Side-chain changes in a minibinder against a Lactobacillaceae transposase family protein

The surface that the binder covered was built mostly from beta strands and their neighbouring loops. It offered nonpolar side chains, accessible backbone groups and a scattering of charges. It belonged to a transposase family protein from Lactobacillaceae, and the sequence used here may represent a single domain of that protein.

Target sequence: MSVLGIPDHNIKVAFVRHEYRGNGVRRRQYHVIDAELTYRLTRCPLCGFEALHPNGFYTAHVRVLNGVEMPTVIDLHKQRWRCHNCYHTVSAKTPLVQPNHTIAAHMTERIMKLAHERLPVKTITRIIGISASSVQRIIDQNLKLR

The starting design was a 75-residue minibinder that met this surface with its second helix, its third helix and the loop between them.

Starting sequence: GASEEDLERFAEELREELRRRGASREAADENLRFFLEGVRNIARAMGYESVSGYEPATLRESADRHVERYFERQQ

The predicted pose of the binder on its target:
Amino acid sequence: MSVLGIPDHNIKVAFVRHEYRGNGVRRRQYHVIDAELTYRLTRCPLCGFEALHPNGFYTAHVRVLNGVEMPTVIDLHKQRWRCHNCYHTVSAKTPLVQPNHTIAAHMTERIMKLAHERLPVKTITRIIGISASSVQRIIDQNLKLR
Amino acid sequence: GASEEDLERFAEELREELRRRGASREAADENLRFFLEGVRNIARAMGYESVSGYEPATLRESADRHVERYFERQQ
Repeated sequence: MSVLGIPDHNIKVAFVRHEYRGNGVRRRQYHVIDAELTYRLTRCPLCGFEALHPNGFYTAHVRVLNGVEMPTVIDLHKQRWRCHNCYHTVSAKTPLVQPNHTIAAHMTERIMKLAHERLPVKTITRIIGISASSVQRIIDQNLKLR
Repeated sequence: GASEEDLERFAEELREELRRRGASREAADENLRFFLEGVRNIARAMGYESVSGYEPATLRESADRHVERYFERQQ
């Protein structure tokens, strides 16, 4: 499920560079984008009180579709808040990536489009640039949701 | 929303500011390219057809922040 047509003005690019990441034979140069996601939020979504206070940041490492040979990752620094009434912790949200995912939503959409066109997982892996196990997992997860 | 001309202008201003503050020509040119690529990649990932999903002020702020982060990392 995607949020269509709504611009998200809350993501600011903070710095862009090339950096080596990964281990062993998968170590390679990445196009790395530091981005910051913050906005005004004071009402707790769990209890409804105006008691949310800033509570640091959490960095998500989000893979996005490559425009070229070099893979691209966004280090997304997401604002967190803590409710002082019910102690619930809230993380900033964006259509860029679902909570707790490391693959951007547009990548998932592209993978599912290719799968619906009946391309083999090996071909999808080559086009998208992530592991075959990740591609298969994404396909399996999104078929269960349909 | 922002135009490609806005984006290119802000990126050129980023390059010029890096040069004014002492970055080499090569580093400034490289950072201009990195900035353009980064903005375009995020726009695509967000589902925008172009950079028009950004407001010009957001792109201006992003360019300024990139400059500040560049010098912070040099220390």

All structures and outcomes described here came from computed predictions, with no affinity measured. Each change was made to the binder in its best form so far, called the working design, and was judged against that form.

The first change, Ile42Met in the second helix, was predicted to be advantageous. Isoleucine had rested against the target's Ile11 and Ile33. Methionine kept Ile11, gave up Ile33 and reached the target's Val13 and Ile74, while the binder's Met46 lost touch with the target's Pro95. Methionine is longer and more flexible than isoleucine, which probably helped it settle among these nonpolar strand residues. This became the working design.

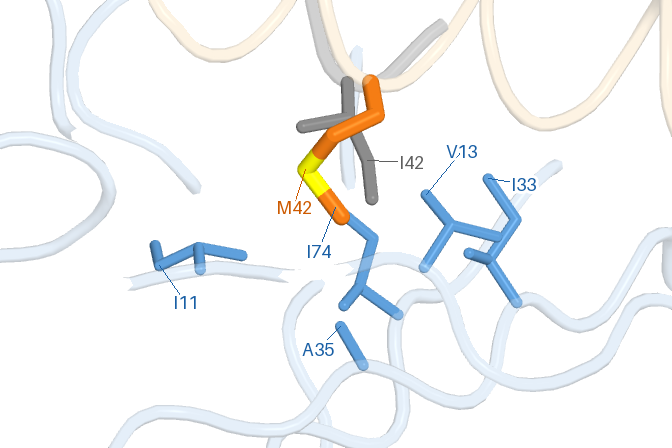
Ile42Met, with the old side chain in gray, the new one in orange and the target's Ile11, Val13, Ile33 and Ile74 in blue. Each close-up shows one of several predicted models, with close polar atoms joined by dashes; the description keeps to bonds found in a majority of the models.

Arg65Glu, in the third helix, was predicted to be severely damaging. Arginine had lain against the target's Ala14 and formed a salt bridge, a pairing of opposite charges, with its Glu36. With glutamate, the binder could not be placed reliably on the target. The likely cause was that reversing the charge turned an attraction to Glu36 into a repulsion. Arg65 stayed.

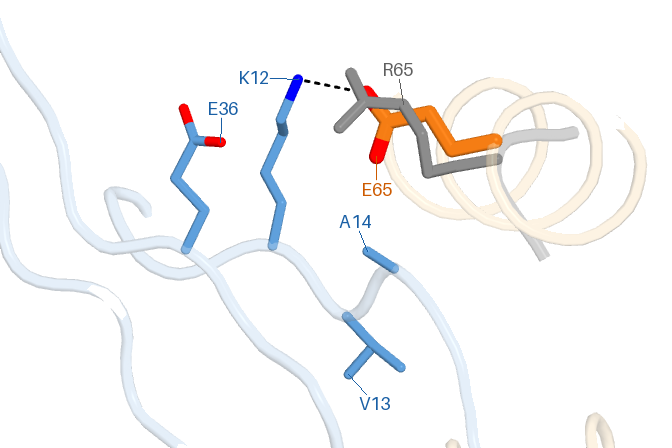
Arg65Glu beside the target's Lys12, Ala14 and Glu36.

In the connecting loop, Tyr48Trp was predicted to be advantageous. Tyrosine had touched the target's Pro7, whereas tryptophan lay against its Asp8. Elsewhere, the binder's Asn41 gained a hydrogen bond to the target's His31, and the binder's Met46 and Glu55 met the target's Pro95 and His9, respectively. A salt bridge from the binder's Arg69 to the target's Glu36 was lost. The larger ring may have seated the loop and the adjoining helix more favorably. Trp48 joined Met42 in the working design.

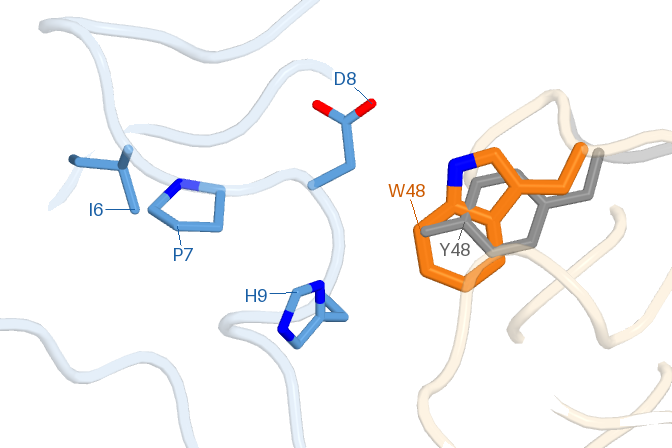
Tyr48Trp with the target's Ile6, Pro7, Asp8 and His9.

The prediction for Gly38Val was strongly damaging. This glycine in the second helix had only grazed the target's Val16, His31 and Ile33, and the valine design yielded no dependable arrangement of the complex. A glycine facing nonpolar residues can look like a gap worth filling, but its lack of a side chain may be what lets a helix approach closely. Valine probably crowded that approach, and glycine was retained.

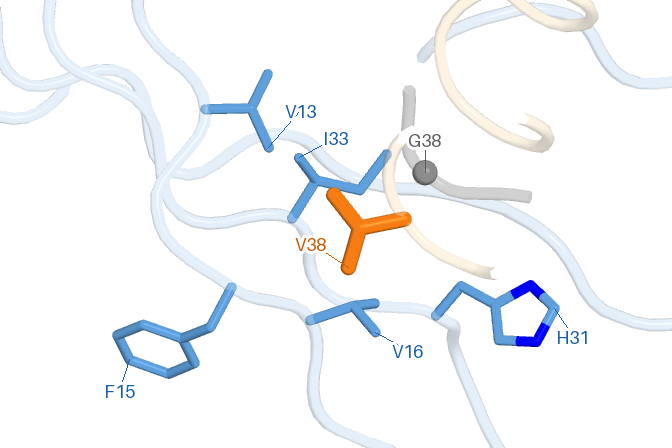
Gly38Val opposite the target's Val16, His31 and Ile33.

Asn41Leu, one turn along the same helix, was predicted to be tolerated, with no clear gain or loss. Asparagine's hydrogen bond to the target's His31 gave way to leucine packing against its Ile33 and Asn66. Among other shifts, the binder's Arg69 and Arg73 gained salt bridges to the target's Glu36 and Glu19, respectively, while the binder's Glu55 left the target's His9. The exchanges appeared to balance, and the working design kept asparagine.

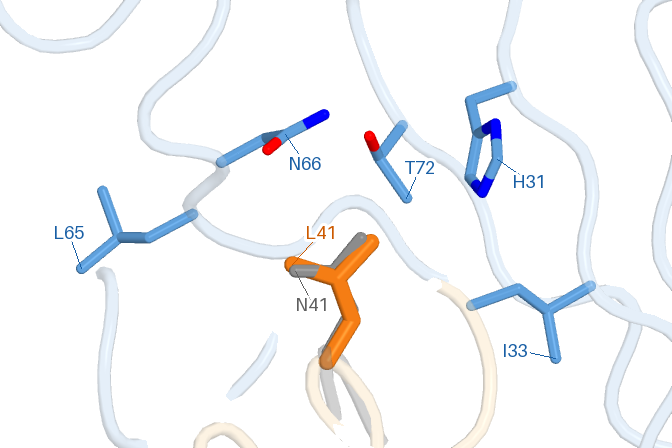
Asn41Leu near the target's His31, Ile33 and Asn66.

Phe34Met, earlier in the second helix, was predicted to be neutral. Methionine covered the same target residues as phenylalanine, namely Val16, Arg17 and His18, and the binder's Arg69 regained its salt bridge to the target's Glu36. This stretch of strand seemed to accept a nonpolar side chain without requiring an aromatic ring. The change was not carried forward.

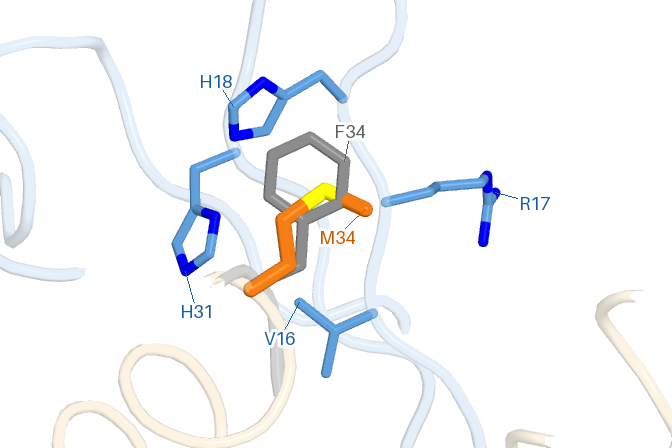
Phe34Met alongside the target's Val16, Arg17 and His18.

The design carrying Ala45Asn was predicted to suffer severe damage. Alanine, near the end of the second helix, had fitted against the target's Val64 and His106, but with asparagine the binder's position became uncertain. Asparagine is larger, needs hydrogen-bond partners when buried and favors helices less than alanine does. Any of these properties could have mattered, and Ala45 remained.

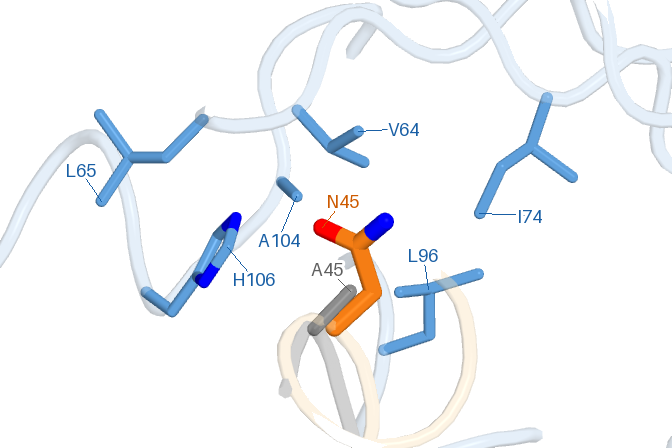
Ala45Asn laid onto the earlier design's pose, with the target's Val64, Leu96 and His106.

Arg69Phe, in the third helix, was predicted to be highly damaging. In the working design, arginine lay against the target's Phe15, so a second aromatic ring might have seemed a natural partner. Yet no trustworthy complex emerged. Loss of the salt bridge to the target's Glu36 was an unlikely explanation, because the working design already lacked it at this position. The broad, rigid ring may simply have fitted poorly, and the change was dropped.

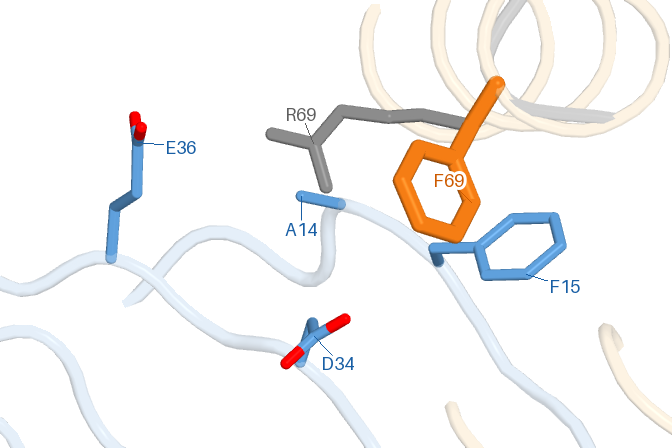
Arg69Phe superimposed on the earlier design's pose, beside the target's Ala14, Phe15 and Glu36.

Gly53Pro, in the connecting loop, was predicted to do heavy damage. Glycine had only brushed the target's His9, and the proline design could not be positioned with confidence. So faint a contact explained little. Glycine can adopt backbone angles that other residues disfavor, whereas proline restricts the backbone tightly, so a distorted loop was a plausible cause. Gly53 was kept.

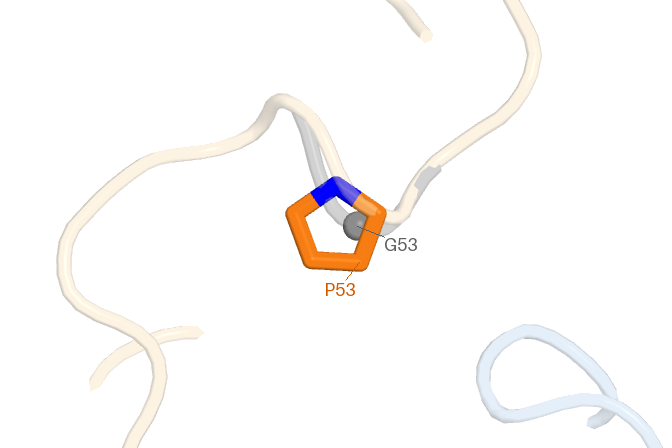
Gly53Pro laid onto the earlier design's pose, with no target residue near enough to be drawn.

Met46Gln was predicted to be strongly damaging. From the end of the second helix, methionine had nestled against the target's Ile11, Pro95 and Leu96. Glutamine made only glancing contact with the target's Asp8, Ile11 and Leu96, and the binder's Glu55 lost the target's His9. The two side chains are similar in length, which suggested that the trouble lay in offering a polar amide to a nonpolar patch. Methionine stayed in place.

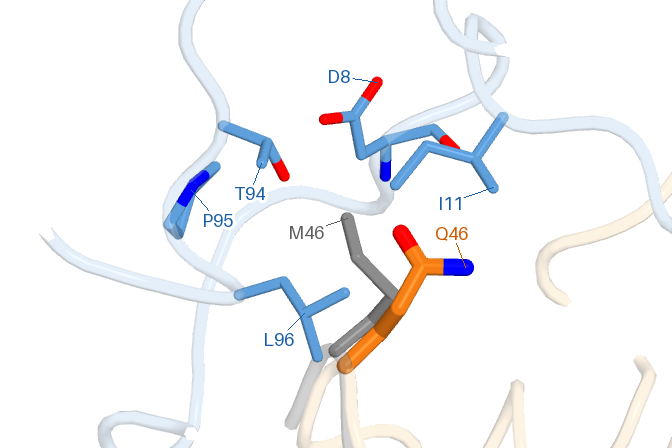
Met46Gln among the target's Asp8, Ile11, Pro95 and Leu96.

Back in the loop, Gly53Thr was predicted to be severely damaging. Where glycine had sat lightly by the target's His9, threonine left the complex without a reliable model. Because both threonine and proline fared so badly, the problem probably went beyond proline's ring to a need for glycine's small size or backbone freedom. The working design was unchanged.

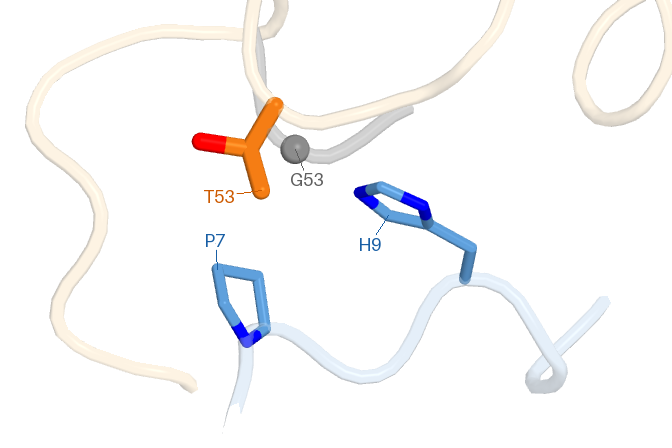
Gly53Thr with the target's Pro7 and His9.

Phe34Leu was predicted to be advantageous. Leucine lay on the target's Val16, Arg17 and His18, just as phenylalanine and methionine had. The differences appeared elsewhere: the binder's Tyr54 gained a hydrogen bond to the backbone of the target's Ile11, the binder's Arg69 paired with the target's Glu36, and the binder's Glu55 left the target's His9. The same salt bridge had accompanied the neutral methionine change, so it was unlikely to explain the gain alone. Leucine's shape may have let the whole binder sit a little differently. Leu34 entered the working design alongside Met42 and Trp48.

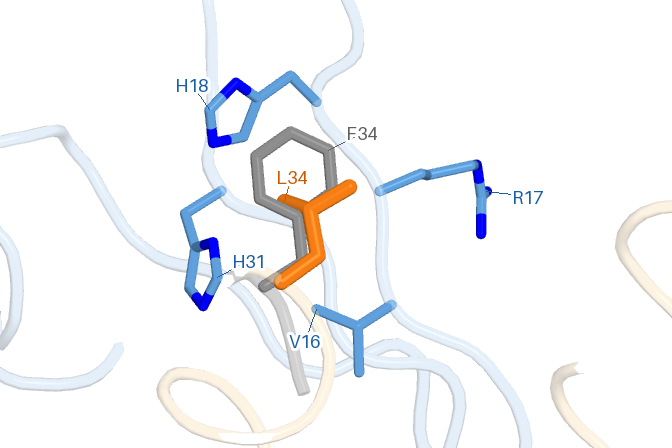
Phe34Leu against the target's Val16, Arg17 and His18.

Near the end of the third helix, Arg73Tyr was predicted to be tolerated, without benefit. Arginine had touched the target's Phe15 while lying close to the positive charge of its Arg17. Tyrosine packed against both and removed the meeting of like charges. That repulsion had presumably cost little, perhaps because water screened it. The change was not adopted.

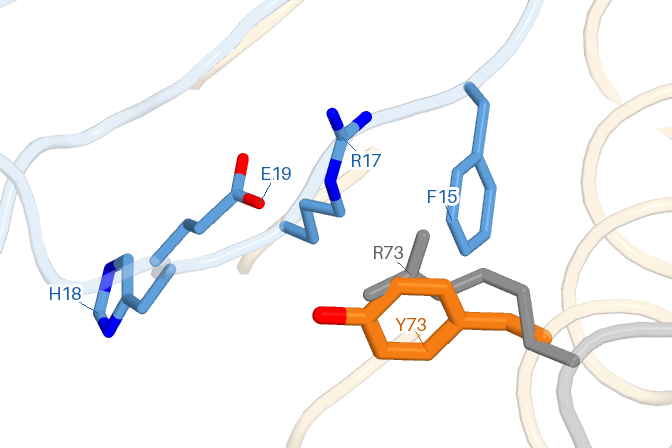
Arg73Tyr next to the target's Phe15 and Arg17.

For His66Phe, in the third helix, the predicted effect was highly damaging. Histidine had packed against the target's Phe15 and Val16, hydrogen-bonded to the backbone of Val16 and made a backbone-to-backbone hydrogen bond with the target's Ala14. Phenylalanine touched the whole target stretch from Val13 to Val16 but made neither bond. The binder's Thr58 and Ser62 gained contacts, while its Leu34 lost the target's Arg17 and His18 and its Glu37 lost the target's Val68. Added packing apparently could not replace hydrogen bonds that had aligned the helix with the strand. His66 was retained.

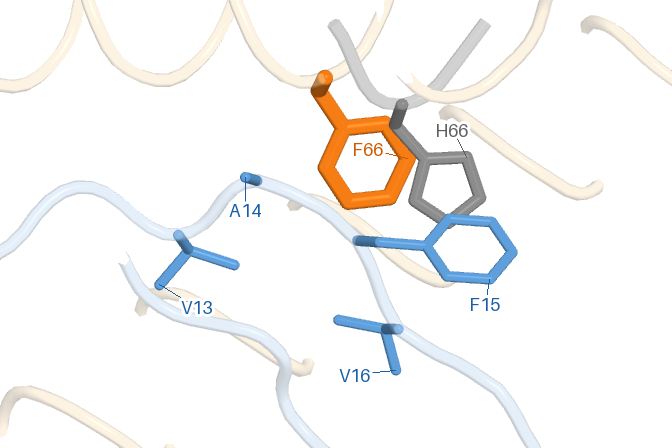
His66Phe along the target's Val13, Ala14, Phe15 and Val16.

Leu34Val was predicted to be strongly damaging. Valine still touched the target's Val16, Arg17 and His18 and even added His31, so the local contacts did not explain the result. Farther away, the binder's Arg44 and Tyr54 lost their hydrogen bonds to the target backbone at Asn66 and Ile11, and the binder's Thr58 left the target's Lys12. Unlike leucine, methionine and phenylalanine, valine is short and branches right beside the backbone, which may have shifted or strained the helix. Leucine stayed.

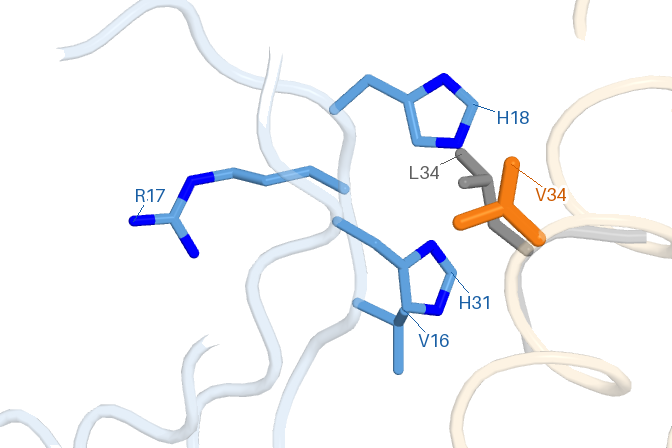
Leu34Val with the target's Val16, Arg17, His18 and His31.

The loop change Glu55Asp was predicted to be neutral. Neither residue held a steady contact with the target, so shortening the side chain while keeping its charge probably mattered little. The hydrogen bond from the binder's Tyr54 to the target's Ile11 disappeared, which suggested that this bond alone had not decided the outcomes at position 34. The working design kept glutamate.

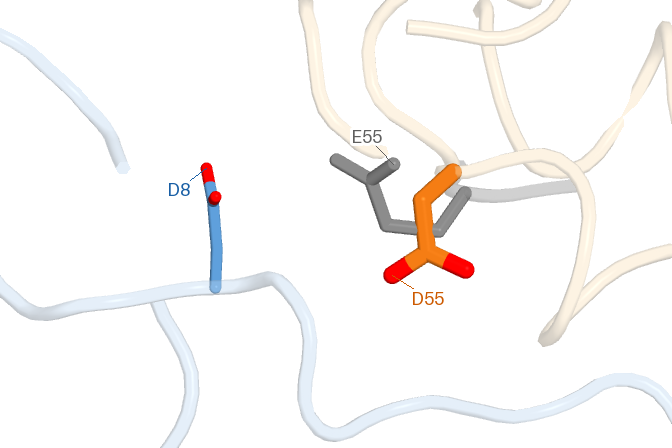
Glu55Asp shown with the target's Asp8.

Arg69Leu was predicted to be tolerated, leaving the design about level. Arginine had touched the target's Phe15 and paired with its Glu36. Leucine gave up the salt bridge but packed against the target's Ala14 and Phe15, and the binder's Tyr70 also reached Phe15. The new packing may have offset the lost charge pair. A positive charge therefore seemed dispensable here, and phenylalanine's earlier result looked more like a matter of shape, although it had been tested in a different working design. The change was not carried forward.

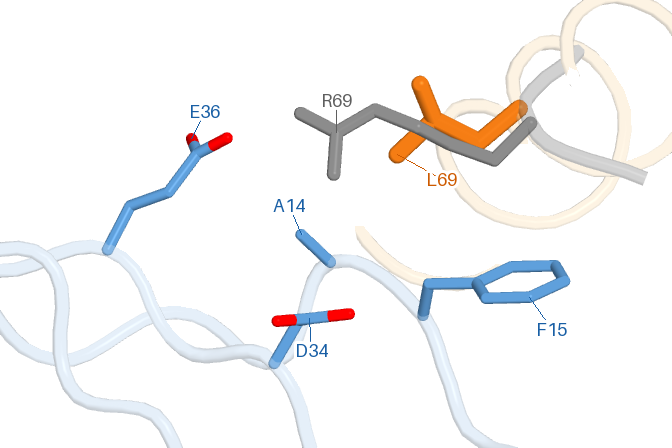
Arg69Leu beside the target's Ala14, Phe15 and Glu36.

The best design overall combined Ile42Met, Tyr48Trp and Phe34Leu. Together these changes were predicted to be highly advantageous relative to the starting design, and the interface was modelled with confidence.

Final sequence: GASEEDLERFAEELREELRRRGASREAADENLRLFLEGVRNMARAMGWESVSGYEPATLRESADRHVERYFERQQ

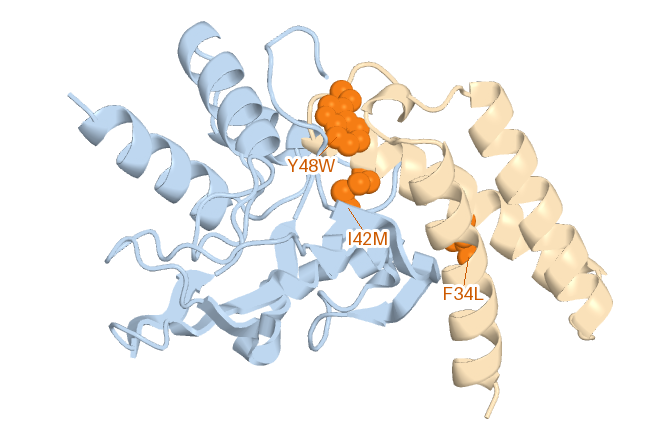
The whole final complex, with the target in pale blue, the binder in pale orange and the side chains from Phe34Leu, Ile42Met and Tyr48Trp as orange spheres.

Against this target, the predictions favored a second helix with nonpolar side chains of closely matched size. Leucine was preferred at binder position 34, over the target's Val16, Arg17 and His18. Methionine suited position 42, against the target's Ile11, Val13 and Ile74, and position 46, against its Ile11, Pro95 and Leu96. The binder's small Gly38 and Ala45 were best left alone. In the binder's loop, the predictions favored glycine at 53 and tryptophan at 48, which lay against the target's His9 in the final model.

On the third helix, they favored specific polar partners: His66 for hydrogen bonds to the target's strand backbone, and Arg65 opposite the target's Glu36. There was more latitude at binder positions 41, 55, 69 and 73, which accepted leucine, aspartate, leucine and tyrosine, respectively. The changes to avoid, by these predictions, were valine at 34 or 38, polar amides at 45 or 46, proline or threonine at 53, a negative charge at 65, and phenylalanine at 66 or 69.